The starting design is a nanobody that sits against a mostly helical surface of its target, flavodoxin from Vibrio.

Target sequence: MIEIPRLVNEKNKWLSAQVDVEFPTAPSLKGKALYLASTGQSQYREIDWVPDDTHSDQALENCYLVDFHRLTVMFAVLQAEKYKTQADKDVIVEFFTQIMLSPPCQLYLGFDDGTPVAAGIITRNDSELLISDIVILPNQHYSDVDHFARVLIKKAGFSASEKIRCVIESD

Starting nanobody: DVQLQASGGGSVQAGGSLRLSCVASQNISSLLLVGWYRQVPGSQRERVALIVDSWKLYAGSVEGRFTISRDNAKNSIYLQMNNLKPEDSAVYYCRALLNQFYWGQGTQVTVSS

Numbering is sequential along each chain, not an antibody scheme. The binder's L32 and L33 in CDR1, with V52 and W55 in CDR2, cover a hydrophobic patch around target V73, M74 and V77. Binder D53, framework R47 and CDR3 R95 form salt bridges with target R70, E81 and D90, respectively. All structures and binding changes here are computed, not measured. Each candidate mutates the working design, the best nanobody so far.

What follows from L33->Y and Q100->F? L33 rests on target V73, while Q100 in CDR3 only grazes target T25 and E94.

Prediction: This candidate is inferior by the score, and the starting design stays. No reliable pose emerges, so any crowding by the two rings is conjecture.

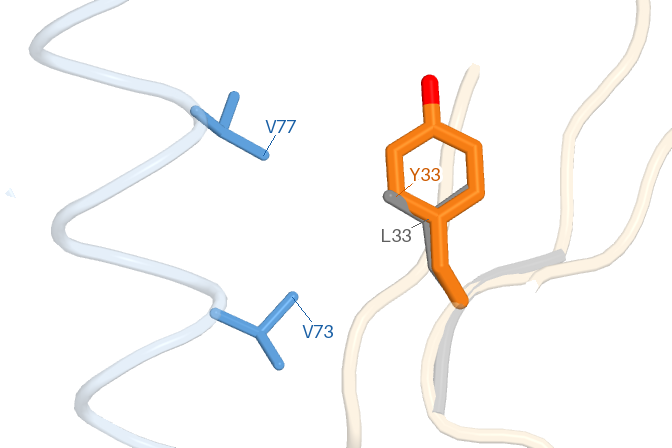
L33->Y is shown near target V73 and V77, with the old side chain gray, the new one orange and target residues blue. In every panel, a dashed line is a polar contact in that particular model; the text goes by what most predictions agree on, which may be fewer bonds.

How do L32->I and D53->R fare? L32 lies against target H69 and V73, and D53 both touches target R70 and pairs with its charge.

Prediction: The pair is expected to bind far more weakly. Its placement is uncertain, though an arginine facing target R70 could turn attraction into repulsion.

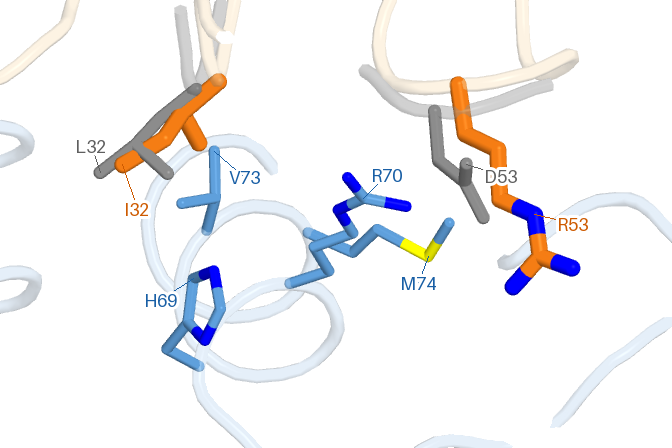
L32->I and D53->R appear with target H69, R70, V73 and M74.

In CDR3, R95 makes a salt bridge with target D90, and F101 leans on target V93. What do R95->Y and F101->M do?

Prediction: By the score, the result is far inferior, with no dependable pose. Tyrosine cannot supply the positive charge and methionine lacks the flat ring, so either loss might matter.

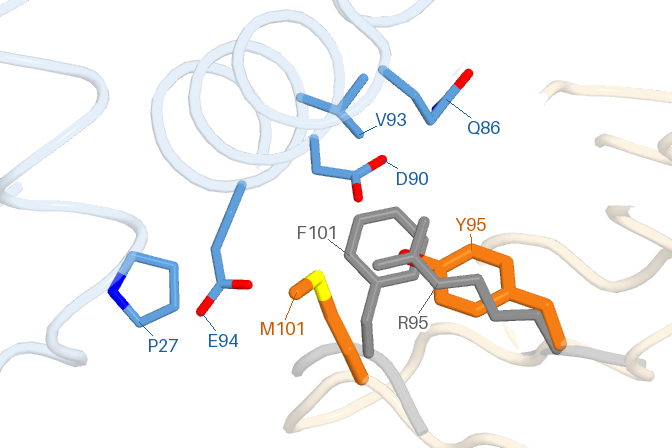
R95->Y and F101->M are laid onto the earlier design's pose near target Q86, D90, V93 and E94.

What about V52->I with L97->I? V52 sits against target V73 and M74, while L97 in CDR3 just brushes target T97.

Prediction: Much weaker binding is predicted, and the new contacts are unresolved. Both mutations preserve hydrophobic character, which suggests that size or branching matters at one or both sites.

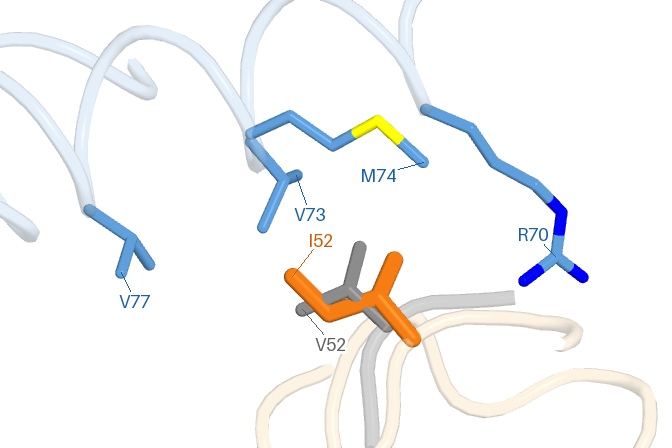
V52->I is drawn beside target R70, V73, M74 and V77.

L57 in CDR2 lightly touches target V77 and E81, as Q100 does target T25 and E94. What happens with L57->K and Q100->R?

Prediction: This candidate falls far below the working design by the score and cannot be placed with confidence. A nearby glutamate is apparently no guarantee that an added positive charge will help.

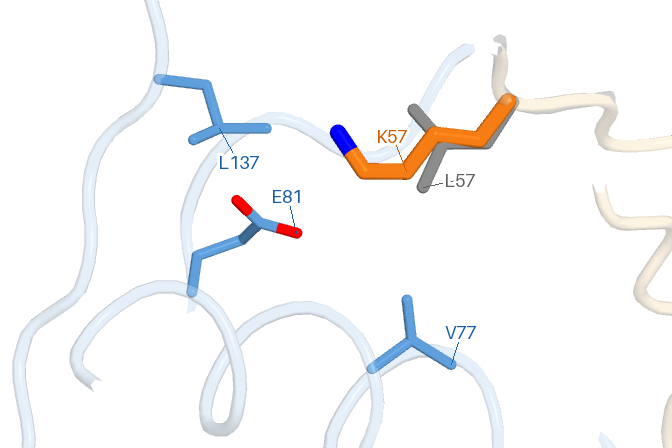
L57->K is shown with target V77, E81 and L137.

How does the binder respond to D53->N and F101->L? D53 pairs with target R70, and F101 contacts target V93.

Prediction: It is predicted to bind far more weakly, and its pose is unsettled. A charge and an aromatic ring disappear together, so their effects cannot be separated.

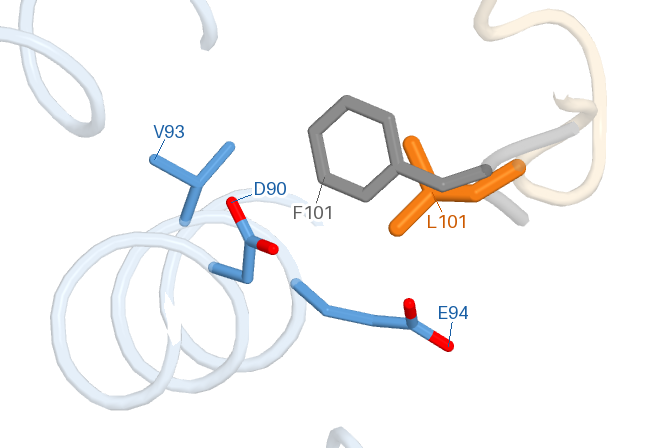
F101->L is overlaid on the earlier design's pose beside target D90, V93 and E94.

What comes of Q100->I and F101->H? Q100 skims target T25 and E94, while its neighbor F101 rests on target V93.

Prediction: The score rates this candidate far inferior. There is no trustworthy structure, but polar histidine may be a poorer partner for valine than phenylalanine is.

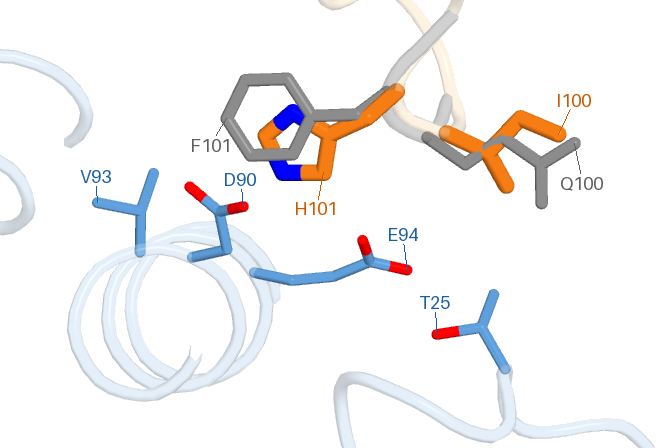
Q100->I and F101->H are set onto the earlier design's pose with target T25, D90, V93 and E94.

In CDR1, S29 has a backbone hydrogen bond with target R70, and L33 touches target V73. What is the effect of S29->E and L33->A?

Prediction: Modelled binding is weaker, so the starting nanobody remains the working design. Alanine may leave target V73 less covered, though no firm pose confirms this.

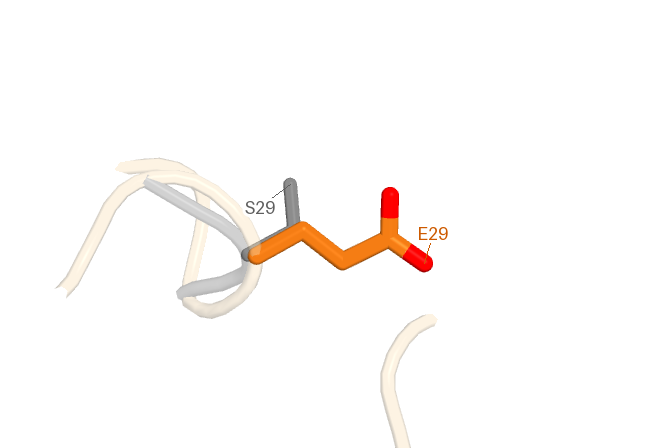
S29->E is shown with no target residue close enough to be drawn.

How do L32->D and D53->W compare with the working design? L32 contacts target H69 and V73, and D53 holds its salt bridge with target R70.

Prediction: This candidate is predicted to bind far more tightly, and both mutations are carried forward. D32 hydrogen-bonds to target H69 while still touching V73, and W53 lies against target R70 and M74. A close approach between like charges, binder R47 and target K89, also disappears in this model. The new hydrogen bond and broad ring plausibly outweigh the lost salt bridge, although neither mutation is tested alone.

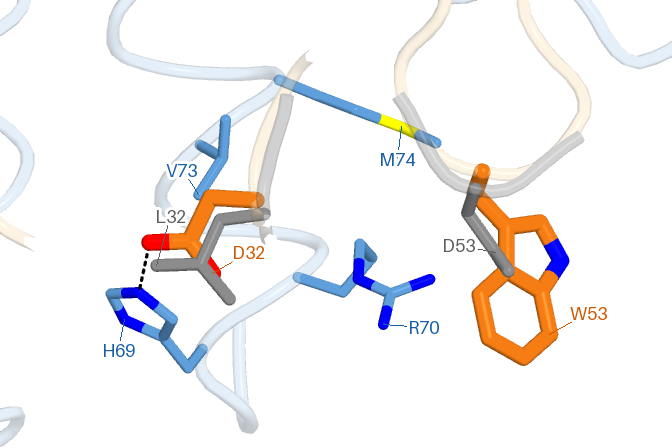
L32->D and D53->W are seen among target H69, R70, V73 and M74.

What happens with V52->L and R95->K? V52 nestles against target V73 and M74, while R95 pairs with target D90.

Prediction: The candidate is far inferior by the score and yields no reliable pose. Hydrophobicity and charge are preserved, so valine's compact shape or arginine's reach and hydrogen-bonding geometry may be what is missed.

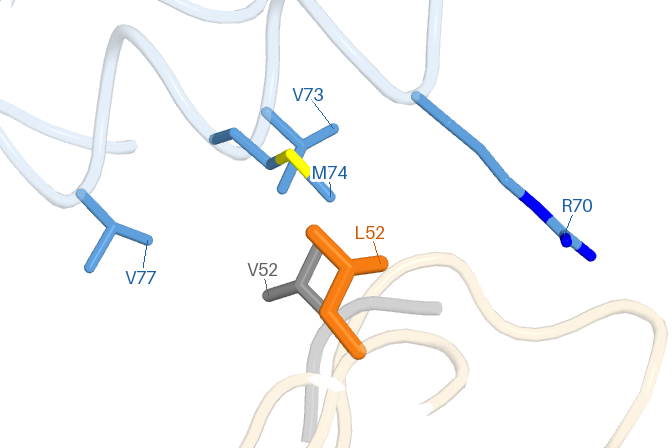
V52->L appears next to target R70, V73, M74 and V77.

L33 now only grazes target V77, V52 rests on target V73 and M74, and L97 brushes target V73, V93 and T97. What do L33->F, V52->F and L97->G bring?

Prediction: Computed binding is much weaker, with the placement left uncertain. Two rings might overcrowd the hydrophobic patch, and glycine might loosen CDR3.

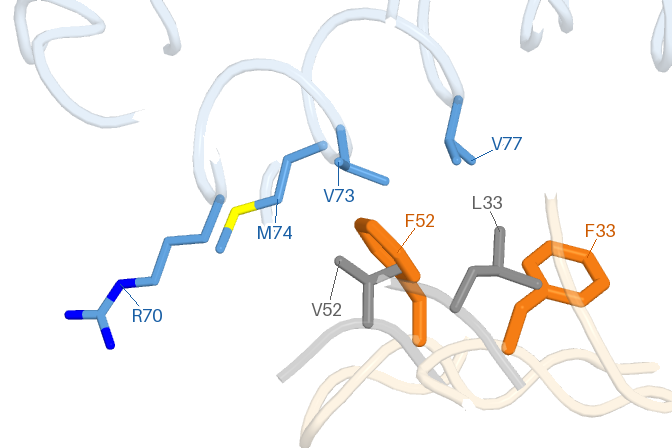
L33->F and V52->F are shown with target R70, V73, M74 and V77.

What if W53->D is combined with Q100->R? W53 covers target R70 and M74, while Q100 scarcely reaches target T25 and E94.

Prediction: The combination is expected to bind far more weakly. Its contacts cannot be read with confidence, but losing tryptophan's large surface is a plausible cost, and the arginine may contribute.

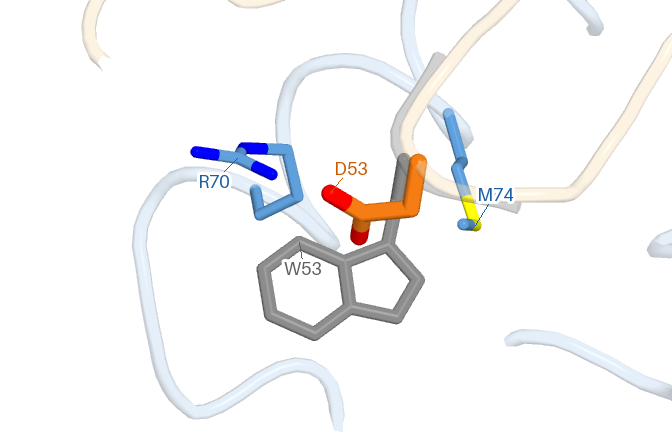
W53->D is superimposed on the earlier design's pose near target R70 and M74.

How do D32->G, L33->R and N99->D turn out? D32 hydrogen-bonds to target H69 and touches V73, L33 skims target V77, and N99 in CDR3 has a backbone hydrogen bond with target Q98.

Prediction: By the score, this trio is far inferior, and no convincing pose is found. Glycine has no side chain to offer target H69, and arginine may sit poorly beside the hydrophobic patch.

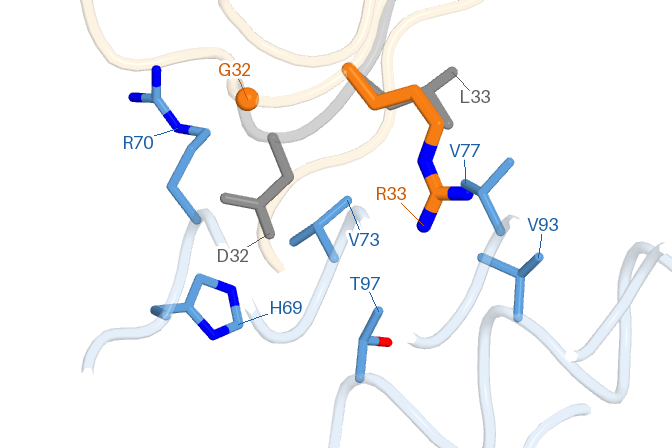
D32->G and L33->R are laid onto the earlier design's pose near target H69, R70, V73 and V77.

N99 makes its backbone hydrogen bond with target Q98, and Q100 has only glancing contact with target T25 and E94. What results from N99->Y and Q100->T?

Prediction: Tighter binding is predicted, and both mutations join the working design. Y99 keeps the backbone bond, lies against target T25 and Q98, and adds a hydrogen bond to the backbone of target F23. T100 hydrogen-bonds to target E94. Together they appear to secure a loosely engaged edge, where hydroxyl-bearing side chains suit the polar surroundings.

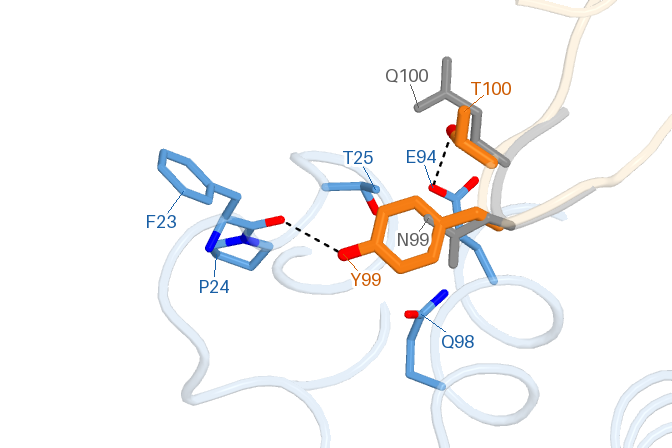
N99->Y and Q100->T are drawn with target F23, P24, T25, E94 and Q98.

What is the effect of W53->D and W55->F? In the current model, W53 leans on target R70, and W55 spans target M74, V77, L78 and P116.

Prediction: The score puts this candidate far below the working design. No pose is dependable, but shrinking both tryptophans probably removes much of the surface that CDR2 buries.

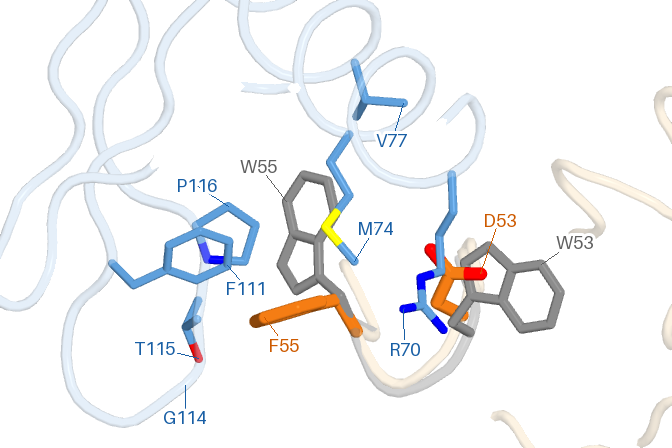
W53->D and W55->F are overlaid on the earlier design's pose near target R70, M74, V77 and P116.

How do S29->D, L50->I and L57->M fare? At this point neither S29 nor L50 in CDR2 has a consistent target contact, and L57 only brushes target V77 and E81.

Prediction: The candidate is superior by the score, and all three mutations are kept. D29 makes a backbone hydrogen bond with target R70, I50 meets target V77, and M57 lies along target E81. The reshaped hydrophobic side chains may fit the helix more closely, and aspartate may suit the nearby positive charge of target R70, but the credit cannot be divided.

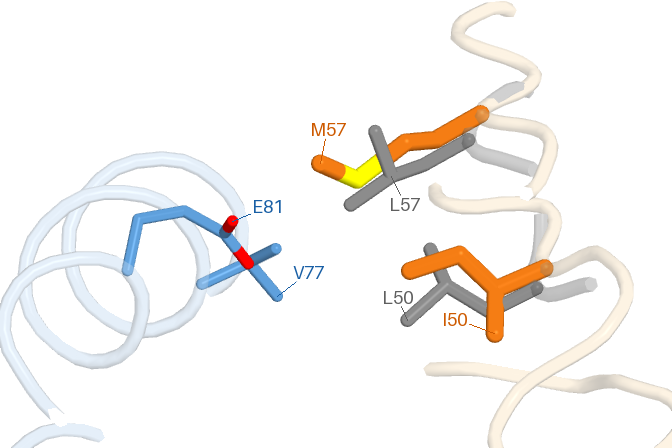
L50->I and L57->M appear beside target V77 and E81.

D32 hydrogen-bonds to target H69 and touches V73, while F101 now rests on target D90 and V93. What follows from D32->S and F101->L?

Prediction: The pair is predicted to bind far more weakly. S32 still touches target V73 but lacks the bond to H69, and L101 contacts target D90 without V93. Elsewhere, binder D29 loses its backbone bond with target R70, and W53 and Y99 lose their packing against target F68 and Q98, respectively. The smaller side chains may therefore unsettle the wider interface.

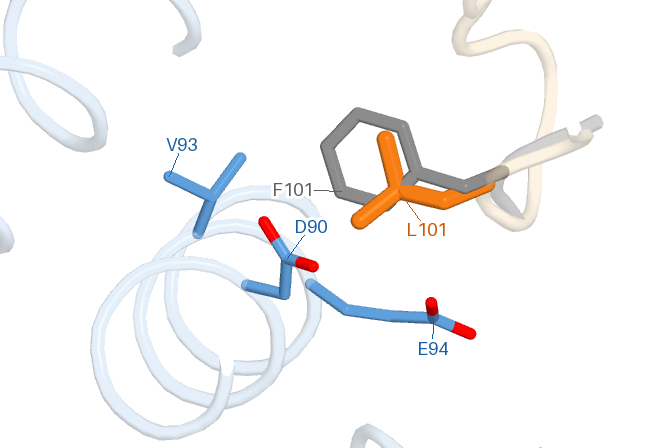
F101->L is shown with target D90, V93 and E94.

What happens with D29->S, I50->L and W53->D? D29 has its backbone bond with target R70, I50 touches target V77, and W53 now spreads across target F68, R70, L71 and M74.

Prediction: Restoring these starting residues is far inferior by the score, so the working design stands. The pose is unresolved. Loss of the broad tryptophan contact is a likely contributor, as every candidate carrying W53->D fares poorly, though always alongside other mutations.

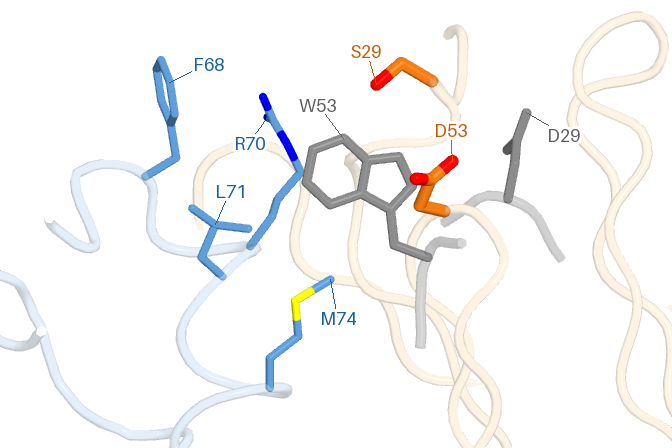
D29->S and W53->D are drawn with target F68, R70, L71 and M74.

The best design overall carries S29->D, L32->D, L50->I, D53->W, L57->M, N99->Y and Q100->T. It is predicted to bind far more tightly than the start, and its interface is modelled with confidence. Two possible repulsions are present: binder R47 is again near target K89, and the binder's own framework R70 is near target R70.

Final nanobody: DVQLQASGGGSVQAGGSLRLSCVASQNIDSLDLVGWYRQVPGSQRERVAIIVWSWKMYAGSVEGRFTISRDNAKNSIYLQMNNLKPEDSAVYYCRALLYTFYWGQGTQVTVSS

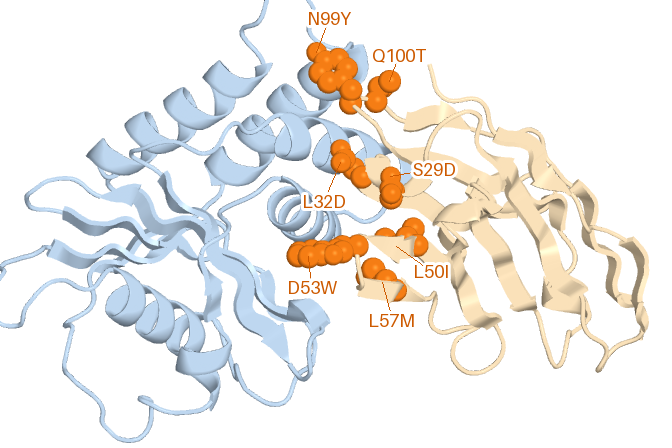
The whole final complex shows the target in pale blue and the binder in pale orange, with side chains that differ from the start as orange spheres.

Against this target, the predictions favor a closely fitted hydrophobic center. Binder W53 and W55 provide broad rings around target M74, while compact, branched I50 and V52 cover target V77, V73 and M74, with M57 alongside on target E81. In CDR3, they favor keeping aromatic F101 on target V93 and R95 opposite target D90. Around the rim, they favor specific hydrogen bonds: binder D32 to target H69, D29 to target R70, Y99 to target F23 and Q98, and T100 to target E94.

The predictions discourage enlarging binder V52, shrinking the CDR2 tryptophans, replacing L33, R95, L97 or F101, and adding positive charge at binder positions 57 and 100 merely because a glutamate is close. Since the mutations always come in groups, these preferences are inferences from combinations. Even conservative swaps can accompany large predicted losses, so a side chain's shape deserves as much attention as its chemical class.